The target is a proteasome beta subunit from the parasitic nematode Strongyloides. The site is a mostly helical surface with an adjoining loop, where aromatic and aliphatic side chains lie among charged ones.

Target sequence: MDEYKRTTTPTCTGTSVFATVYDGGVAICSDRKVSMYKMSRFRGVTRQYQLNKYCVVAFSGDFADFQWLQNILQQEEMRLRLTNPKFYMTPKAVHSYLSDLLYYRRSQLNPIWTQLLVGGMQPIDNDFSTMEPYIGVITPKGVSYTAKSVATGMGAMLLNQLMETDVRAKDYKLSEDEAKKLLTKLIELSIYHDCEADNCFDISTIDTTNGVKRSNPMKILGNWDLATYNNDYQ

The binder is a nanobody (VHH), which starts as: EVQLVESGGGQVETGGSLRLSCQASGSSGILFFMAWFRQRPGKEREFVATIRIASGETTYGSSVKGRFTISRDNAKSTVYLQMNSLKPEDTAVYYCYAHEFLADSWGQGTQVTVSS

In silico complex, binder last:
Amino acid sequence: MDEYKRTTTPTCTGTSVFATVYDGGVAICSDRKVSMYKMSRFRGVTRQYQLNKYCVVAFSGDFADFQWLQNILQQEEMRLRLTNPKFYMTPKAVHSYLSDLLYYRRSQLNPIWTQLLVGGMQPIDNDFSTMEPYIGVITPKGVSYTAKSVATGMGAMLLNQLMETDVRAKDYKLSEDEAKKLLTKLIELSIYHDCEADNCFDISTIDTTNGVKRSNPMKILGNWDLATYNNDYQ
Amino acid sequence: EVQLVESGGGQVETGGSLRLSCQASGSSGILFFMAWFRQRPGKEREFVATIRIASGETTYGSSVKGRFTISRDNAKSTVYLQMNSLKPEDTAVYYCYAHEFLADSWGQGTQVTVSS
Repeated sequence: MDEYKRTTTPTCTGTSVFATVYDGGVAICSDRKVSMYKMSRFRGVTRQYQLNKYCVVAFSGDFADFQWLQNILQQEEMRLRLTNPKFYMTPKAVHSYLSDLLYYRRSQLNPIWTQLLVGGMQPIDNDFSTMEPYIGVITPKGVSYTAKSVATGMGAMLLNQLMETDVRAKDYKLSEDEAKKLLTKLIELSIYHDCEADNCFDISTIDTTNGVKRSNPMKILGNWDLATYNNDYQ
Repeated sequence: EVQLVESGGGQVETGGSLRLSCQASGSSGILFFMAWFRQRPGKEREFVATIRIASGETTYGSSVKGRFTISRDNAKSTVYLQMNSLKPEDTAVYYCYAHEFLADSWGQGTQVTVSS
């Protein structure tokens, strides 16, 4: 069976990534672990790549494919800037580029096995004084879409539960701090439900004034410490 | 790399129209977008218009928006620039540009001259 020959090669993978827009920005959260065969392979590894002042790319799935994509995106930004200063890698431009690339690779029966999340502030009519929050997703199967909140992989069910009550009712009018708390809660829940998740994580926020801001790595206690953490979190 | 051949340049009076063509051939990879640039006498090359090949999405330089239209032929790797309401300041050599995966290609250019 050709499937066995192609799928027996070990891969290192990252699990769910969570993102939401908030009032004036985008927040993105992911743990710092890459697994092989459902075992921890690397810890302390960021799964978010800052491409430029207003754009972050994060991944779920194959780590080696993402490392290759990081290199490709860096080269692409350089080439565009050298060609014309007005050719700028906005979040929408990055989303389109990755969508075309992943679609091409799938059409060649050589897919890139990573789900990508592009988050940042998108200029309106190329006016960097007027920007809007942007979240775009690209799947290995070539599905490309935008959203106000998204989770990759198994995290989608957790996201839908939390977003139903608080965020959608407020039409995503969260403060930056409220968005960070929401994403931290999602990481807490993912540790409980996903054996590949980790308790060390990063949060990036992107807004017009500051561009990309990265937190220091943060840590959540394990499942048996979750009750203690929840008391502190309140 | 793709090979680019421009055509359709020439001389026209102010207010007139011209249509430039750029045929792309020899591509072996992804062609993300094609574009037109121009270089006016004594000036640096400047952006005119782009079209993304997969989506058909277009963008324009501010000096040509509303007067120029970039389009493509679905059956061919050919991109057009329809230039209407031409002004003397549109006089330039017009270059076709192709943006491929990790490769850039430029045409040789075609002269457009707009007389008063």

Numbering runs sequentially along each chain and follows no antibody scheme. All structures and outcomes here are computed by modelling and comparing interfaces, and none is measured. Each mutant is made from the working design, meaning the best so far, and judged against it.

## Mutant 1: positions 29, 33 and 97

The first mutant is p.Gly29Asn+p.Phe33Tyr+p.Tyr97Ser. In CDR1, Gly29 grazes target Tyr104 and Phe33 rests on target Leu80 and Phe87, while CDR3 Tyr97 meets target Thr83. Taken together, the changes appear to disfavor predicted binding and are dropped.

Asn29 and Ser97 find no steady partner, Tyr33 only brushes target Ser96, and framework Phe37 loses target Asn84 and Phe87. Poorer packing around that loop is a plausible cause.

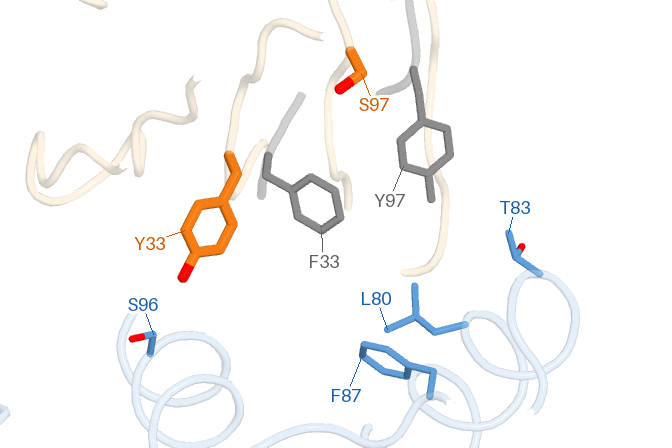
Binder p.Phe33Tyr and p.Tyr97Ser with target Leu80, Thr83, Phe87 and Ser96, with old side chains gray, new ones orange and target residues blue. Throughout, dashed lines are the polar contacts of just the one model drawn; the discussion ignores those that don't recur across predictions.

## Mutant 2: position 103

The change p.Ala103Arg replaces a CDR3 alanine that has a backbone hydrogen bond to target Arg79. With it, the binder may well bind far less avidly, going by the prediction. No reliable pose emerges, perhaps because a long, positive side chain sits badly beside another arginine.

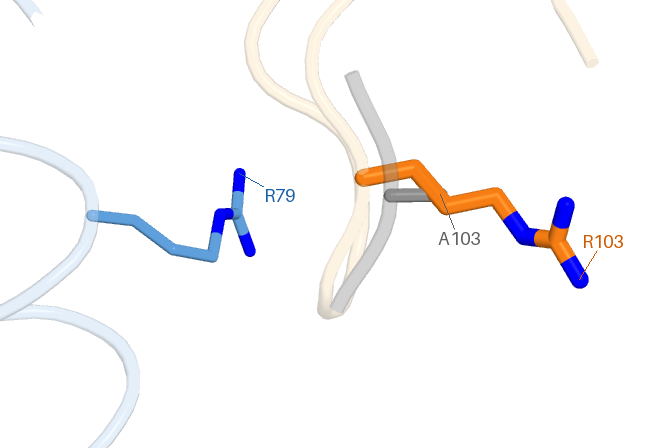
Binder p.Ala103Arg beside target Arg79.

## Mutant 3: position 102

In p.Leu102Gly, the CDR3 leucine lying against target Ile72 and Gln75 becomes glycine. This probably impairs binding, and the computed effect is large. The complex cannot be placed with confidence. Glycine likely removes useful packing and also loosens the loop.

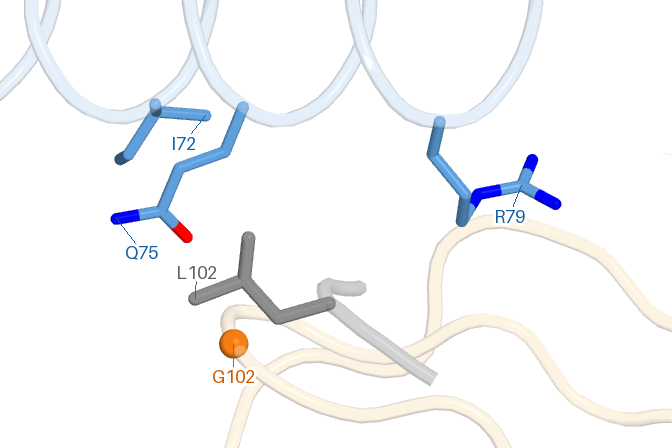
Binder p.Leu102Gly with target Ile72, Gln75 and Arg79.

## Mutant 4: positions 32, 100 and 102

Next is p.Phe32Leu+p.Glu100Ala+p.Leu102Arg. CDR1 Phe32 sits on target Tyr97 and Asp100. In CDR3, Glu100 has a backbone hydrogen bond to target Arg79, and Leu102 covers target Ile72 and Gln75.

The modelled interaction loses much strength against the working design, with no dependable pose. Removing an aromatic ring and putting charge at a packing position could both contribute.

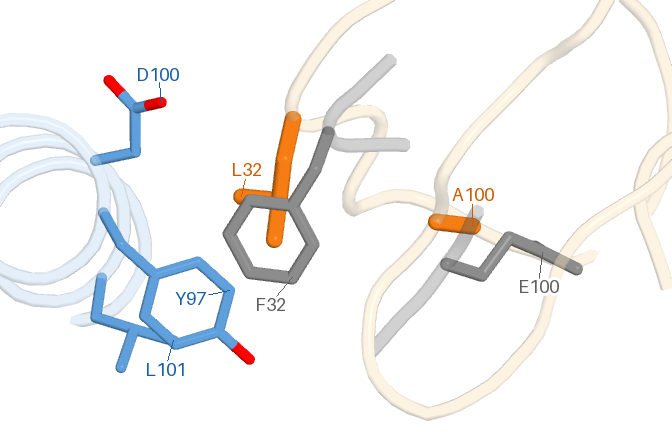
Binder p.Phe32Leu and p.Glu100Ala with target Tyr97, Asp100 and Leu101.

## Mutant 5: position 99

The change p.His99Arg alters a CDR3 histidine that hydrogen bonds to target Glu76 and nestles against target Arg79 and Leu80. This binder is predicted to grip far worse, and its placement is uncertain. Arginine could in principle pair with the glutamate, but the space probably suits a compact ring better.

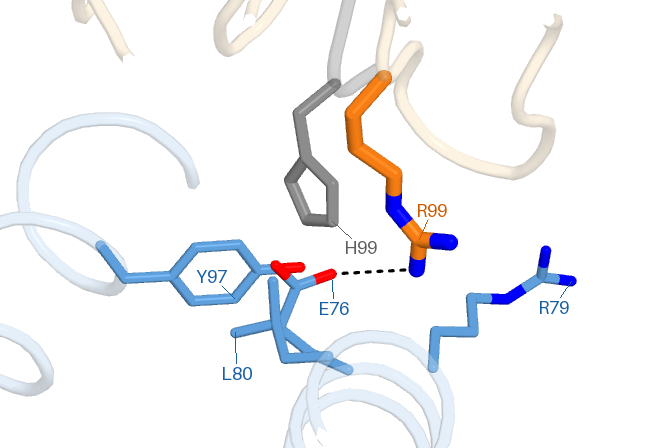
Binder p.His99Arg among target Glu76, Arg79, Leu80 and Tyr97.

## Mutant 6: positions 54, 100 and 103

The starting sequence now takes p.Ala54Arg+p.Glu100Leu+p.Ala103Ser. CDR2 Ala54 just reaches target Asp100, while binder Glu100 and Ala103 both have backbone hydrogen bonds to target Arg79. Predicted affinity stands far above that of the working design, which this mutant replaces.

Arg54 forms a salt bridge with target Asp100, hydrogen bonds to target Ser99 and lies against target Tyr103. Ser103 keeps the backbone bond, Leu100 only skims target Arg79, and binder Phe32 gains target Leu101. Arginine's reach and charge look well suited here, though this mutant cannot divide the credit.

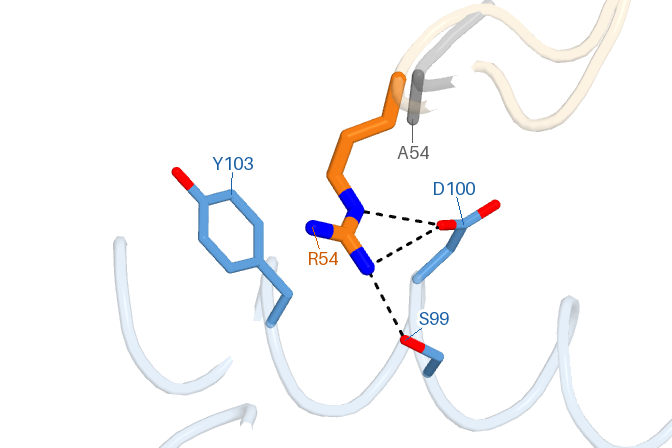
Binder p.Ala54Arg with target Ser99, Asp100 and Tyr103.

## Mutant 7: position 104

The change p.Asp104Leu replaces a CDR3 aspartate that began in a salt bridge with target Arg79 but now only grazes it and target Thr83. Taken on its own, it appears to disfavor modelled binding and is not kept.

Leu104 packs against target Arg79, and binder Leu102 and Trp106 gain contacts. However, binder Phe33 loses target Leu80 and Phe87, and binder Thr50 also loses that phenylalanine. The local gains seem not to repay those losses.

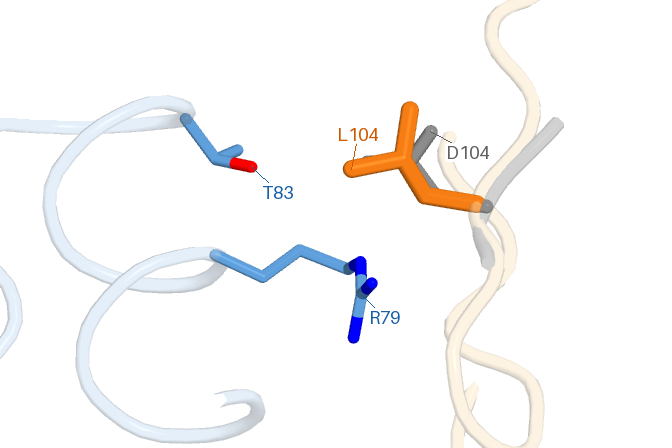
Binder p.Asp104Leu with target Arg79 and Thr83.

## Mutant 8: positions 97, 100 and 102

All of p.Tyr97Arg+p.Leu100Phe+p.Leu102Tyr falls in CDR3. Tyr97 rests on target Thr83, Leu100 skims target Arg79, and Leu102 covers target Ile72 and Gln75. The binder is expected to bind far less avidly, and no trustworthy pose results. Crowding by the new rings or the added charge might be responsible.

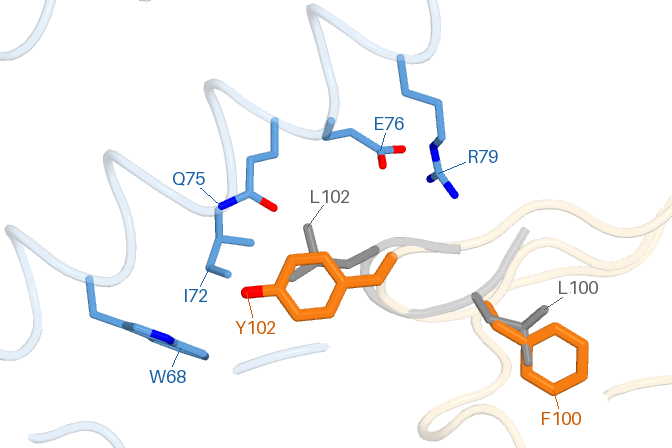
Binder p.Leu102Tyr and p.Leu100Phe with target Trp68, Ile72, Gln75, Glu76 and Arg79.

## Mutant 9: position 54

With p.Arg54Leu, leucine replaces the CDR2 arginine that engages target Ser99, Asp100 and Tyr103. By the computed comparison, this probably impairs binding, so arginine stays.

Leucine still packs against target Asp100 and Tyr103 but makes neither the salt bridge nor the hydrogen bond. This suggests that arginine's polar tip contributes beyond simply filling space.

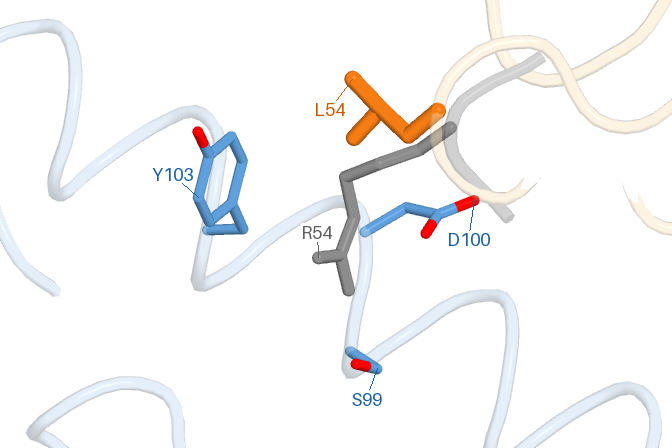
Binder p.Arg54Leu with target Ser99, Asp100 and Tyr103.

## Mutant 10: position 99

The change p.His99Leu swaps the histidine that hydrogen bonds to target Glu76 and touches target Leu80. The predicted interaction loses a great deal of strength against the working design.

Leucine only brushes these residues and cannot make the hydrogen bond, and binder Phe32 and Phe33 lose packing too. Since arginine also fared badly, histidine's shape and polarity probably matter together.

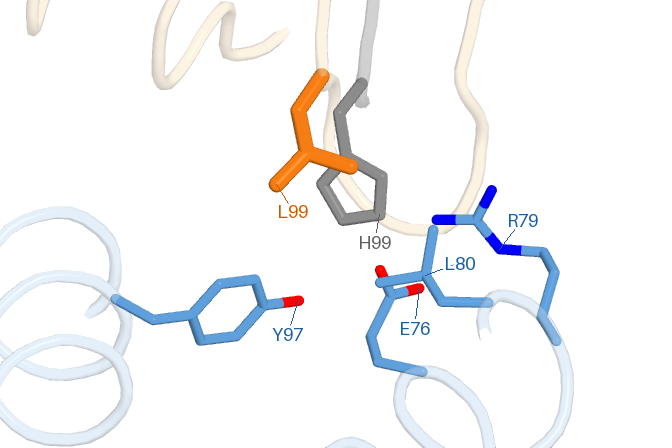
Binder p.His99Leu among target Glu76, Arg79, Leu80 and Tyr97.

## Mutant 11: positions 33, 54 and 101

The combination p.Phe33Tyr+p.Arg54Val+p.Phe101Ile alters each CDR. Phe33 sits on target Leu80 and Phe87, Arg54 pairs with target Asp100, and Phe101 covers target Trp68, Ile72 and Leu101.

As modelled, this binder grips far worse and has no settled pose. Losing arginine's polar bonds likely contributes, as it did with leucine, but the other changes may add to the cost.

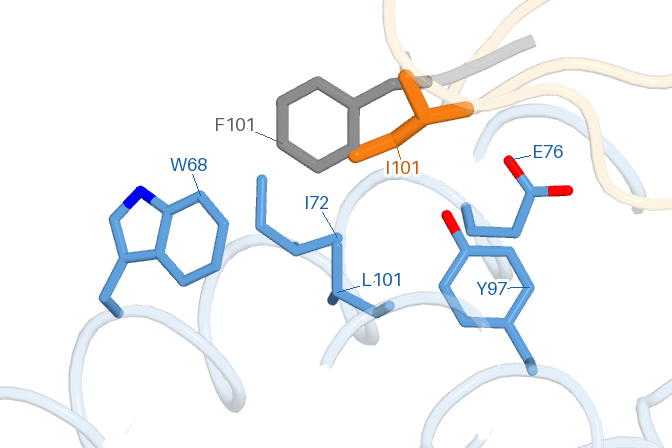
Binder p.Phe101Ile with target Trp68, Ile72, Glu76, Tyr97 and Leu101.

## Mutant 12: positions 30, 100 and 101

Next comes p.Ile30Leu+p.Leu100Val+p.Phe101Gln. CDR1 Ile30 contacts target Leu101 and Tyr104, binder Leu100 skims target Arg79, and binder Phe101 covers the patch around target Trp68. Computed affinity stands about level with that of the working design, which is retained.

Gln101 keeps only target Ile72, Leu30 adds target Asp100, Val100 grazes target Glu76, and binder Ser103 loses its backbone bond. Glutamine may be an adequate substitute, or the other changes may offset its cost.

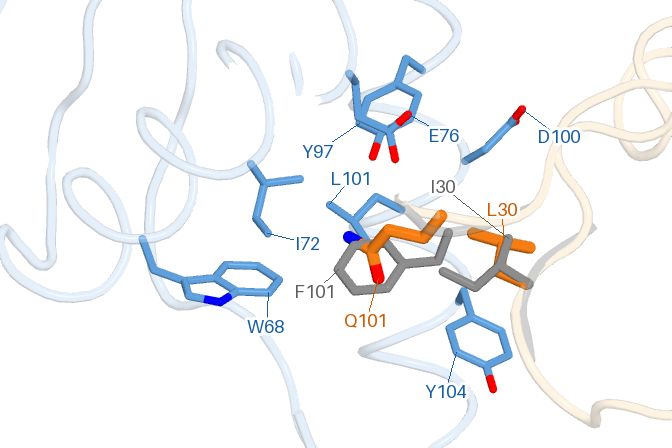
Binder p.Phe101Gln and p.Ile30Leu with target residues including Trp68, Ile72, Asp100, Leu101 and Tyr104.

## Mutant 13: position 100

The change p.Leu100His replaces the CDR3 leucine that lightly touches target Arg79. Taken on its own, it appears to favor predicted binding, and it joins the working design.

His100 merely grazes target Glu76, while the backbone bond to target Arg79 passes from binder Ser103 to Leu102. The loop may sit more comfortably, but histidine's own contacts do not explain the gain.

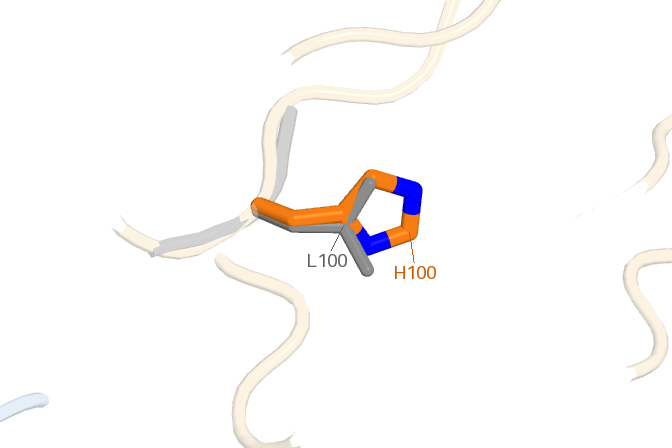
Binder p.Leu100His, with no target residue near enough to draw.

## Mutant 14: position 101

In p.Phe101Ala, a methyl group replaces the side chain covering target Trp68, Ile72 and Leu101. This is predicted to impair binding severely, leaving no reliable pose. Alanine is probably too short to reach the patch. Glutamine was tolerated alongside other changes, so size may matter more than aromaticity.

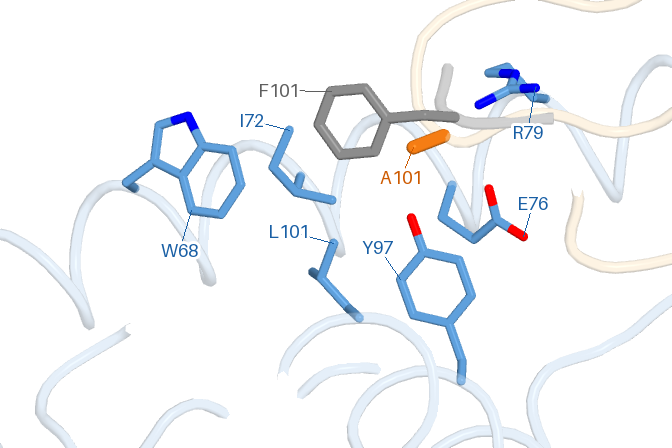
Binder p.Phe101Ala with target residues including Trp68, Ile72 and Leu101.

## Mutant 15: positions 52, 97 and 104

This mutant is p.Arg52Gln+p.Tyr97Ala+p.Asp104Glu. CDR2 Arg52 lies on target Ser96 and forms a salt bridge with target Asp100. Binder Tyr97 contacts target Thr83 and Phe87, and binder Asp104 grazes target Arg79 and Thr83.

The computed interaction is much weaker than the working design's, and its geometry is uncertain. Removing the positive charge and the tyrosine ring are both plausible causes.

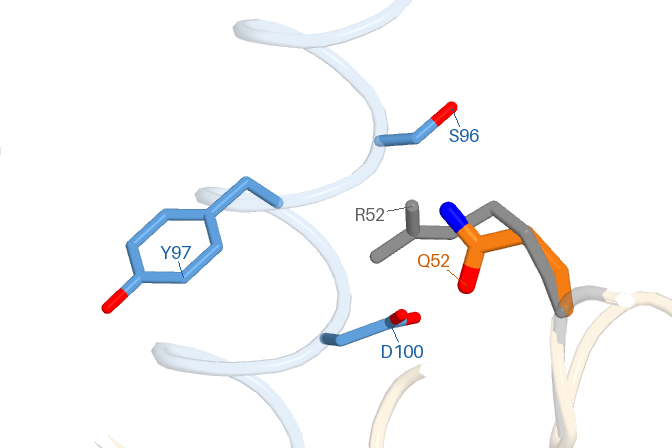
Binder p.Arg52Gln, laid onto the earlier design's pose, with target Ser96, Tyr97 and Asp100.

## Mutant 16: position 52

The change p.Arg52Tyr alters only the arginine that contacts target Ser96 and Asp100. In the prediction, the binder may well bind far less avidly, and no convincing pose appears. Tyrosine cannot supply the salt bridge and its ring may fit poorly. Binder Arg54 apparently cannot compensate.

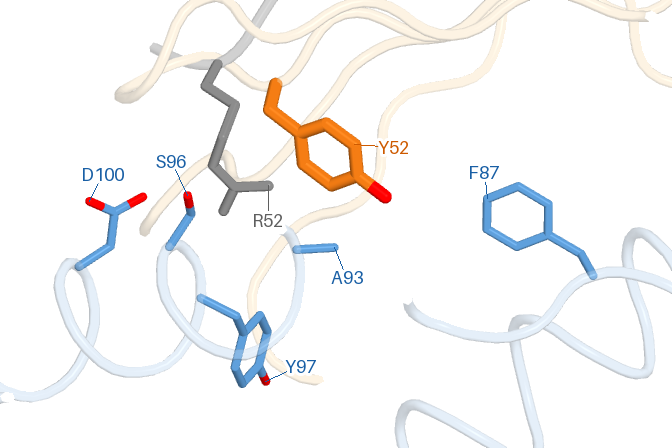
Binder p.Arg52Tyr with target Phe87, Ala93, Ser96, Tyr97 and Asp100.

## What this target wants

The best design overall is mutant 13, which carries p.Ala54Arg+p.Glu100His+p.Ala103Ser relative to the start. It is predicted to bind far better than the start, with a confidently modelled interface.

Final sequence: EVQLVESGGGQVETGGSLRLSCQASGSSGILFFMAWFRQRPGKEREFVATIRIRSGETTYGSSVKGRFTISRDNAKSTVYLQMNSLKPEDTAVYYCYAHHFLSDSWGQGTQVTVSS

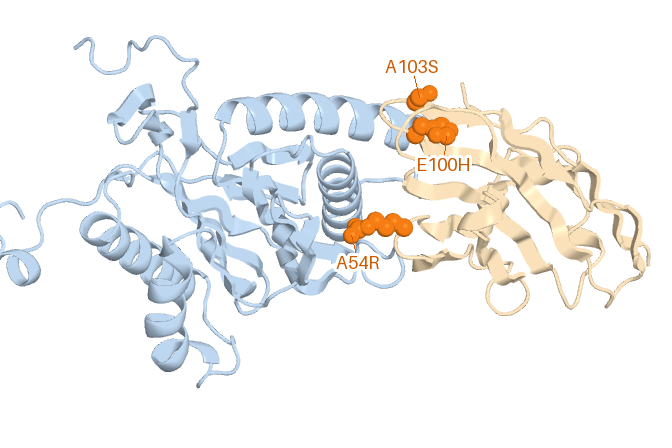
The final complex, with the target pale blue, the binder pale orange and side chains that differ from the start as orange spheres.

The predictions favor arginines at binder positions 52 and 54, both paired with target Asp100, and histidine at 99, hydrogen bonded to target Glu76. In CDR3 they also favor a sizeable side chain at 101 and leucine at 102 over target Ile72. Histidine is preferred to leucine at binder position 100, for unclear reasons, and small residues suit 103.

Binder Phe33, Phe37, Phe47, Thr50 and Tyr97 surround target Phe87, Phe32 covers target Tyr97 and Leu101, and Glu57 pairs with target Lys92, though none of these was changed alone.

The predictions argue against stripping the side chains at binder positions 101 or 102, replacing His99 or either CDR2 arginine, placing arginine at 103, or gaining local contacts at the expense of the packing around target Leu80 and Phe87.